Biochemist: The target is the energy transducer TonB from Pseudoalteromonas xiamenensis: MKTTLLIAPILLTMTACNTINSKKVALDYIDLSKQEQQNQLEQYWTLKKNIPPVYPVSAAANGKSGCVDVVFGINPEGKMEGYSIRSSYPKGVFDDAAVIAVSKWRWDPTQDNVAKKPVLTSVRLDFMLLKDANDAQFLANCPMAHS

The starting binder is a nanobody: EVQLVESGGGLVQPGGSLRLSCAASGRTLSNYDMAWFRQAPGQEREFVAGINWSGRIRLYADSVRGRFTNSRDNSKNTLYLQMNSLRAEDTAVYYCAASWGDDSWNFPSESYYDYWGQGTLVTVSS

Predicted complex (target, then binder):
Amino acid sequence: MKTTLLIAPILLTMTACNTINSKKVALDYIDLSKQEQQNQLEQYWTLKKNIPPVYPVSAAANGKSGCVDVVFGINPEGKMEGYSIRSSYPKGVFDDAAVIAVSKWRWDPTQDNVAKKPVLTSVRLDFMLLKDANDAQFLANCPMAHS
Amino acid sequence: EVQLVESGGGLVQPGGSLRLSCAASGRTLSNYDMAWFRQAPGQEREFVAGINWSGRIRLYADSVRGRFTNSRDNSKNTLYLQMNSLRAEDTAVYYCAASWGDDSWNFPSESYYDYWGQGTLVTVSS
């Protein structure tokens, strides 16, 4: 008599289906990315983990300063969701450093945002060597936003 | 190649509702970011609502959030805008727009969109 071992198939498809279904749920982002709307961000989200950008080695070696205006979503988990570069100076020099920094930021919902409503917002990150603080070309492209 | 035709505009009283439709032809819109813009007389065209190509992300102008709902039906190749609690300031020509999706946050930008409908007029007046 030969004993036959029956191997039950393991169905792993249920985990993949759940992941696919959860990613298809639409999220309603509120657009707060315009400059006049920046103060409204504080009604929804508070920055709790702020990691400064790393200055690119090649930019430092070549004496370059600049700025990047990053548009990004804050999802219900308080994390960056997508991004775009609205403007940058010099083009392409600081973009990756800015996006990497913002991607590490974490946000907590405020008391007025119990529902964790996601938002679209923006930030300008400045990359300034001390020698360029009063440089006319730097200031023309990265104006000081003091009020 | 992609043609967009809006419909469902009309006259409505304040507090009323309308549903706009944007029927697409020429190509399926399943990979397109889509949006509604509006232009009141004497004003620049402004972003109202957008939905990304995957349908996972919807974006609304602050002036319409909570009142307007943007949705898409890829089986009918159609974008919808449900407008509730209409106000006089919602009076405008409403335009449907589409562009190939690229996972960016370009939705509010008028210049992002390659394809435009001709518009449908919404008038909110007592």

Where do they meet?

Structural biologist: All the structures and binding effects here are computed, not measured. Numbering runs sequentially along each chain, not by an antibody scheme. Binder residues 56 to 60, mostly CDR2, pair backbone to backbone with the target loop from L27 to D31. In CDR3, W105 rests against target Y29, G73, G82, Y83 and L120. Each candidate is compared with its parent, the best design so far.

Biochemist: Binder R56 and R58 form salt bridges with target E81 and D28, respectively, while I57 touches target Y29 and D103 grazes target Y83. Is binding impaired by R56->K + I57->T + R58->T + D103->W?

Structural biologist: Yes, severely, in the prediction. No reliable pose emerges. Losing the bridge to D28 may contribute, but these changes can't be separated.

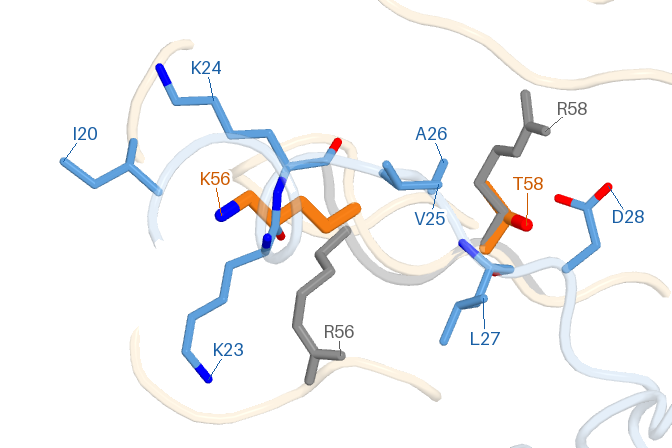
R58->T and R56->K overlaid on the parent's pose near target A26, L27 and D28, with old side chains gray, new ones orange and target residues blue. Only one of the repeated predictions is pictured each time, with dashes for its possible hydrogen bonds; the text goes by what most predictions agree on, which may be fewer bonds.

Biochemist: Binder L59 sits against target Y29, D31 and L120. Would L59->W tighten or loosen the grip?

Structural biologist: Loosen it greatly, the model says, leaving the binder's placement uncertain. Tryptophan may be too bulky for that space.

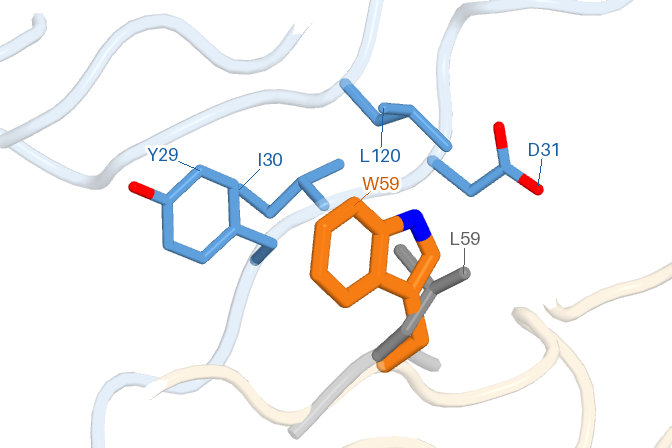
L59->W beside target Y29, I30, D31 and L120.

Biochemist: Besides its salt bridge, binder R58 lies against target A26 and D28. Does R58->S leave affinity intact?

Structural biologist: No, predicted affinity drops sharply, with no dependable pose. Serine could still make backbone hydrogen bonds, so arginine's charge and reach probably matter.

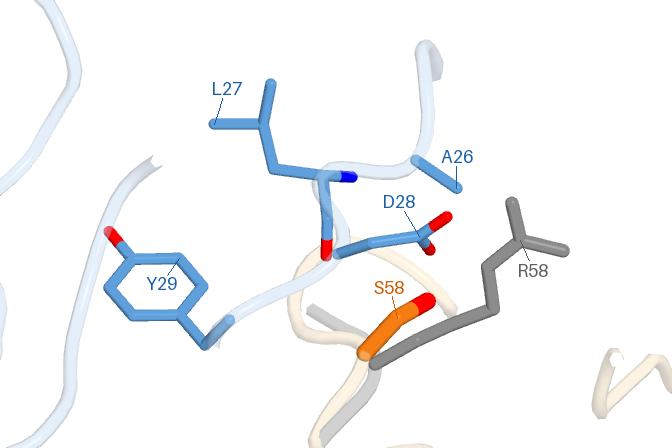
R58->S overlaid near target A26, L27, D28 and Y29.

Biochemist: Is binding impaired by L59->Y, replacing the leucine that touches target Y29 and L120?

Structural biologist: Yes, it's predicted to suffer badly. The contacts are unresolved, but tyrosine's rigid ring may crowd the site much as tryptophan's would.

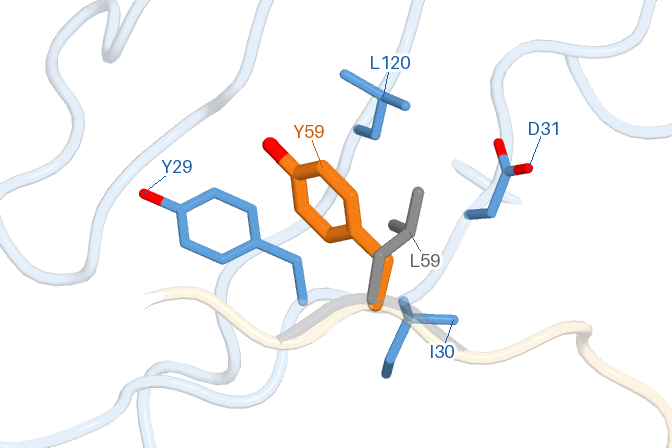
L59->Y overlaid near target Y29, D31 and L120.

Biochemist: Binder I57 leans on target Y29, and N106 in CDR3 skims target S84. Would I57->F + N106->G tighten or loosen the grip?

Structural biologist: Loosen it considerably, as computed, with no settled pose. The ring might fit poorly, or glycine might make CDR3 too flexible.

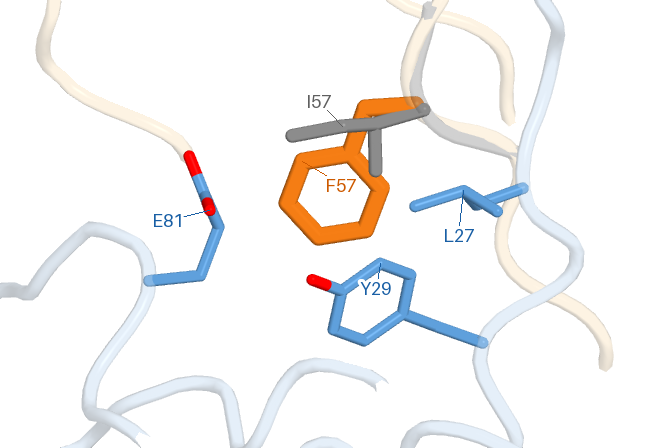
I57->F overlaid near target L27, Y29 and E81.

Biochemist: Does R58->H, at the salt bridge to target D28, leave affinity intact?

Structural biologist: No, modelled affinity falls steeply, and the binder can't be placed reliably. Histidine is shorter and mostly neutral, so it probably can't sustain that bridge.

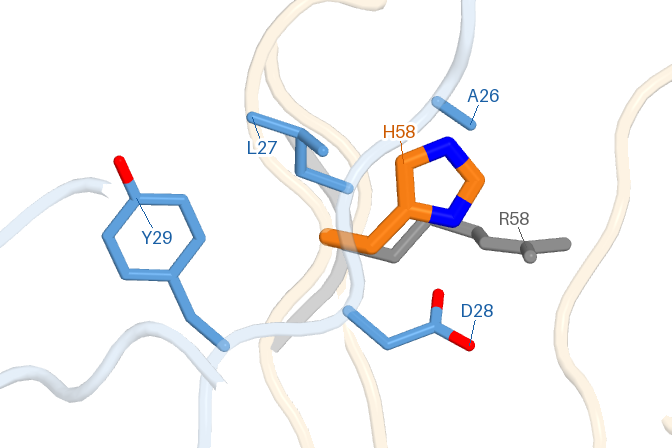
R58->H overlaid near target A26, D28 and Y29.

Biochemist: Binder I57 contacts target Y29, while P108 in CDR3 just brushes target D31 and L120. Is binding impaired by I57->V + P108->Y?

Structural biologist: Yes, a large loss is predicted. Without a trustworthy pose, I can only suggest that valine gives up packing or tyrosine disturbs the loop.

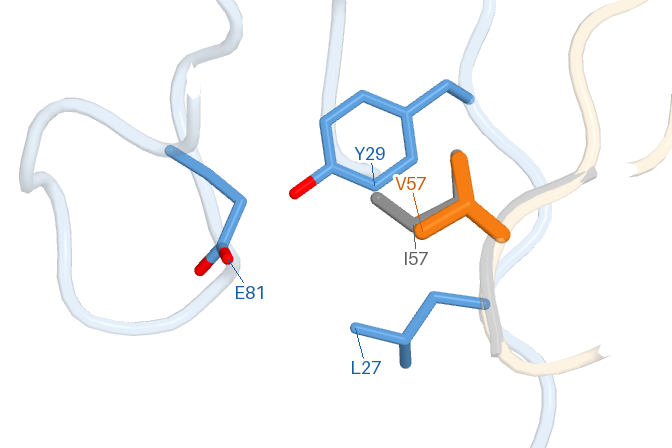
I57->V overlaid near target L27, Y29 and E81.

Biochemist: Binder R56 bonds to target L27's backbone and bridges to E81, while P108 sits at the interface's edge. Would R56->I + P108->A tighten or loosen the grip?

Structural biologist: Loosen it markedly, by prediction, with no clear arrangement. Isoleucine can't form the salt bridge, though the alanine may also contribute.

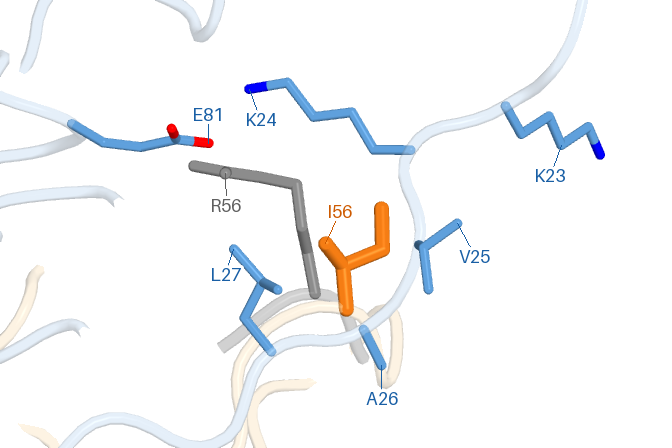
R56->I beside target A26, L27 and E81.

Biochemist: Binder G55 grazes target A26, and L59 meets target Y29, D31 and L120. Does G55->Q + L59->F leave affinity intact?

Structural biologist: No, computed affinity drops, and the pose is uncertain. That fits a dislike of rings at 59, although glutamine's effect isn't isolated.

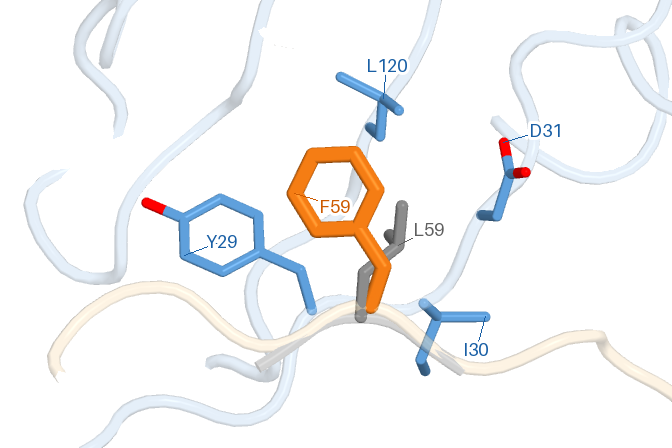
L59->F overlaid near target Y29, D31 and L120.

Biochemist: Binder W105 covers a broad patch and hydrogen-bonds to target E81's backbone, whereas P108 makes only glancing contact. Is binding impaired by W105->H + P108->M?

Structural biologist: Yes, heavily, in the model. No convincing pose appears. Histidine probably covers too little of that patch, but methionine could share the blame.

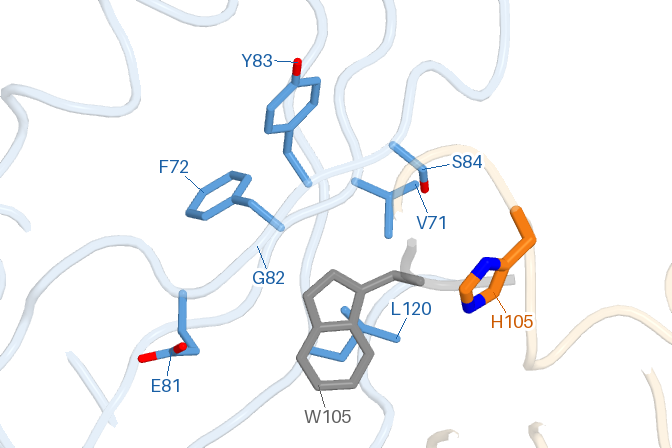
W105->H overlaid near target E81, G82, Y83 and L120.

Biochemist: Binder residues 55 to 58 run along target A26 to Y29 and carry the bridges to E81 and D28. Would G55->E + R56->K + I57->L + R58->M tighten or loosen the grip?

Structural biologist: Loosen it a great deal, the prediction says. The contacts are unclear, but adding an acid and removing a positive charge plausibly suits those target acids poorly.

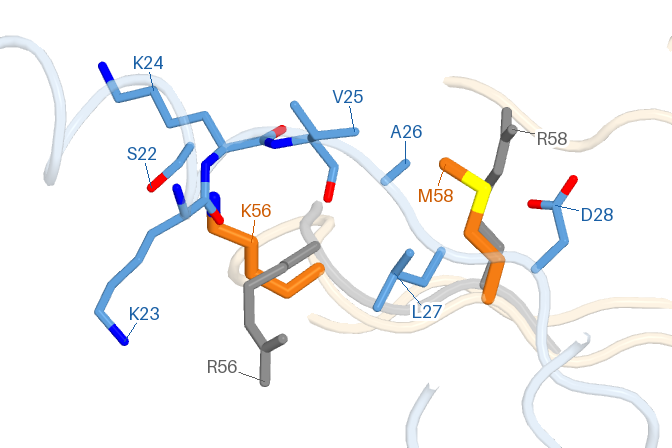
R56->K and R58->M overlaid near target A26, L27 and D28.

Biochemist: Binder G55 lies by target A26, and R58 pairs with the backbone of target L27 and Y29. Does G55->D + R58->P leave affinity intact?

Structural biologist: No, expected affinity plunges, with no credible pose. Proline lacks both the charge and a backbone amide hydrogen, so it could disrupt bridge and pairing together.

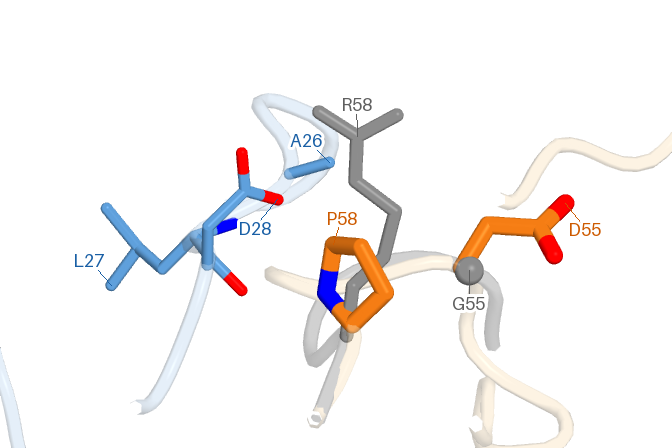
R58->P and G55->D overlaid near target A26, L27 and D28.

Biochemist: Is binding impaired by R56->S + I57->Y, where the old side chains meet target E81 and Y29?

Structural biologist: Yes, strongly, as modelled. The placement is unreliable, and either the lost charge or the added bulk could be responsible.

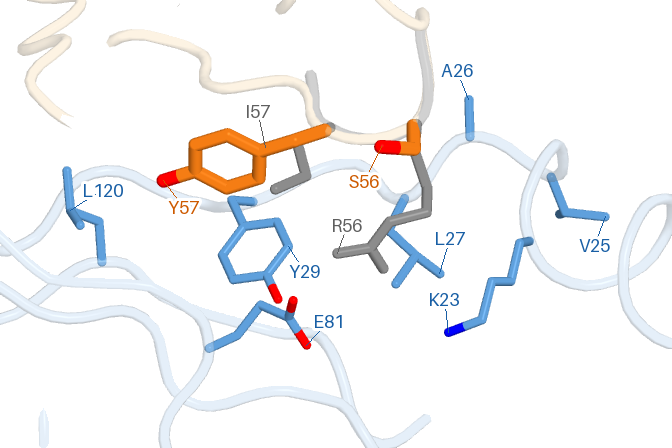
R56->S and I57->Y overlaid near target L27, Y29 and E81.

Biochemist: Binder S54, in CDR2, has no persistent contact with the target. Would S54->D tighten or loosen the grip?

Structural biologist: Tighten it greatly, by prediction, so this becomes the parent. D54 has no lasting contact either. Binder N106 gains a hydrogen bond to target S84, and W105 trades its hydrogen bond to target E81 for packing against it. Those contacts don't explain so large a gain.

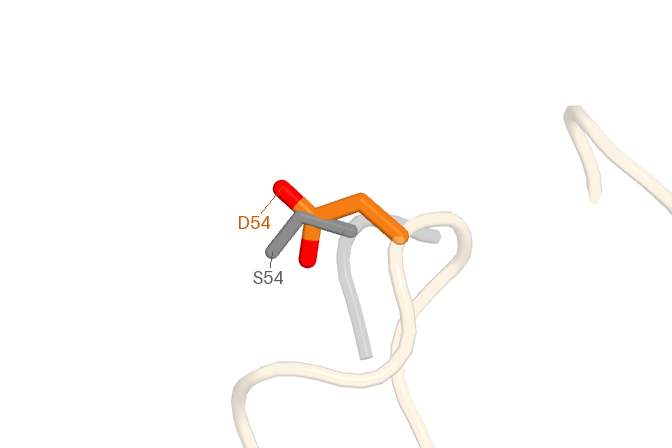
S54->D, with no target residue near enough to draw.

Biochemist: In this parent, G55 skims target A26, I57 and L59 rest on target Y29, and D103 has no regular partner. Does G55->A + I57->M + L59->E + D103->Y leave affinity intact?

Structural biologist: No, predicted affinity falls a long way, without a dependable pose. Glutamate at 59 is one suspect, putting a negative charge near target D31 and the hydrophobic L120.

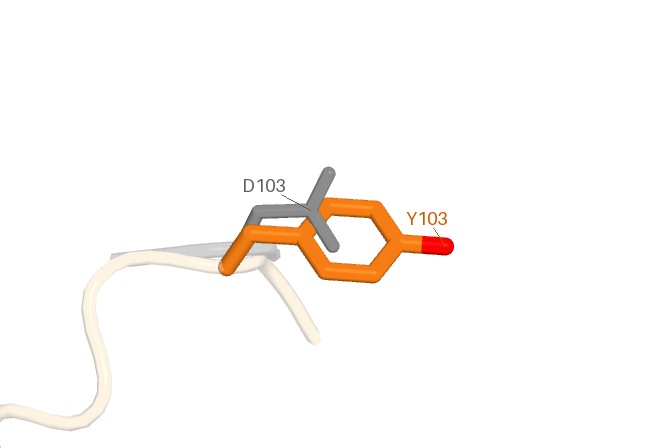
D103->Y overlaid on the parent's pose, with no target residue near enough to draw.

Biochemist: Binder I57 touches target Y29, and P108 now lies against target D31 and L120. Is binding impaired by I57->M + P108->R?

Structural biologist: Not at all; predicted binding is enhanced, and both changes carry forward. M57 rests on target E81. R108 bridges to target D31, hydrogen-bonds to S33 and still touches L120. Elsewhere, binder R56 regains its bridge to target E81, though framework Y60 loses its backbone pairing. Matching arginine to an acid plausibly helps, but neither change is tested alone.

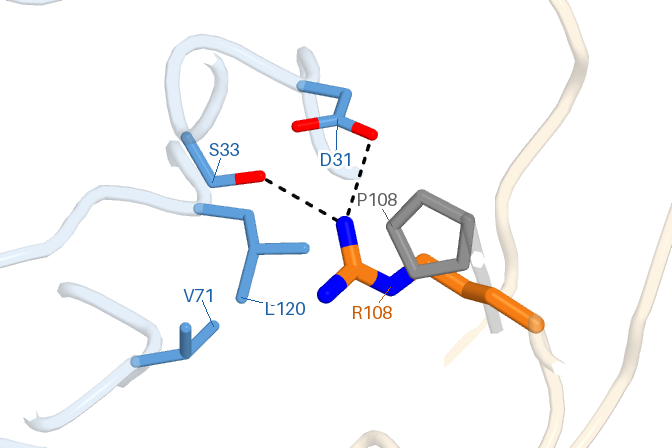
P108->R beside target D31, S33, V71 and L120.

Biochemist: Binder N106 hydrogen-bonds to target S84 through both backbone and side chain. Would N106->P tighten or loosen the grip?

Structural biologist: Loosen it substantially, in the model. The pose shifts, P106 settles on target Y83, and binder W105 leaves target Y29. Binder D54 also ends up near the like-charged target E81. In this setting, the new packing apparently doesn't repay the lost hydrogen bonds.

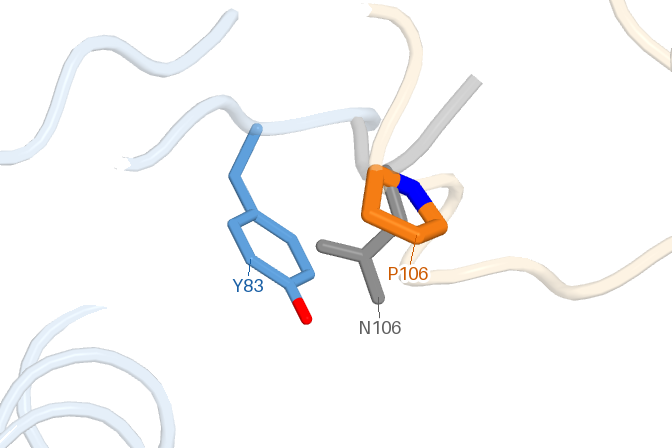
N106->P beside target Y83, with the parent overlaid on the new pose.

Biochemist: Binder L29, in CDR1, has no stable target contact. D54 now bridges to target K24, M57 touches target E81, and N106 bonds to target S84. Does L29->I + D54->E + M57->L + N106->P leave affinity intact?

Structural biologist: No, predicted affinity actually increases, and the changes are kept. The pose shifts, with L57 nestling among target Y29, P76, E81 and P118, and P106 on target Y83. Binder I29 makes no steady contact, and E54 sits near target E81 despite their like charges. Binder R56 and R65 gain bridges to target E77 and D31, respectively, while L59 leaves target D31 and L120.

Since N106->P alone is predicted to hurt, its companions must make the difference. Leucine's broader packing is a plausible reason, but it isn't isolated.

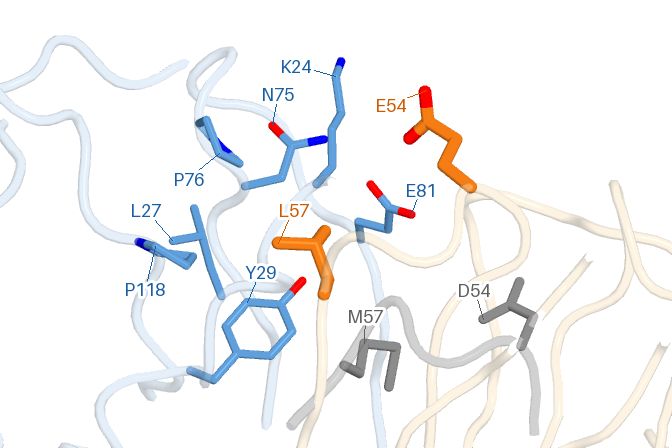
M57->L and D54->E among target K24, Y29, P76, E81 and P118.

Biochemist: Which design comes out best overall?

Structural biologist: That candidate, with a confidently modelled interface and far better predicted binding than the start: EVQLVESGGGLVQPGGSLRLSCAASGRTISNYDMAWFRQAPGQEREFVAGINWEGRLRLYADSVRGRFTNSRDNSKNTLYLQMNSLRAEDTAVYYCAASWGDDSWPFRSESYYDYWGQGTLVTVSS

Relative to the start, it carries L29->I + S54->E + I57->L + N106->P + P108->R.

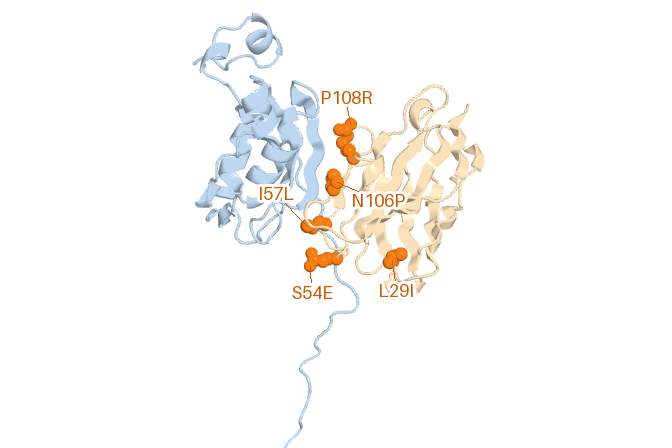
The whole final complex, with the target pale blue, the binder pale orange and side chains that differ from the start as orange spheres.

Biochemist: So what does this target want from a binder?

Structural biologist: The predictions favor backbone pairing supported by positive charges. In CDR2, R56 and R58 pair with the target backbone at L27 and Y29, while reaching the target acids E77, E81 and D28. The evidence is clearest for arginine at 58, where serine or histidine alone is very costly. They also favor aliphatic side chains against target Y29, with leucine at 57 and 59 in the best design. Avoid aromatic rings at 59, and probably at 57, where they appear only alongside other changes.

In CDR3, the favored design lays W105, P106, F107 and R108 along the target strand from G82 to S84, with backbone bonds from binder D103, W105 and F107. Keeping a large aromatic at 105 looks prudent. Proline at 106 is favored only in combination, so judge it together with the CDR2 residues. Finally, both acids tried at binder position 54 appear in improved designs, although direct contacts don't explain why.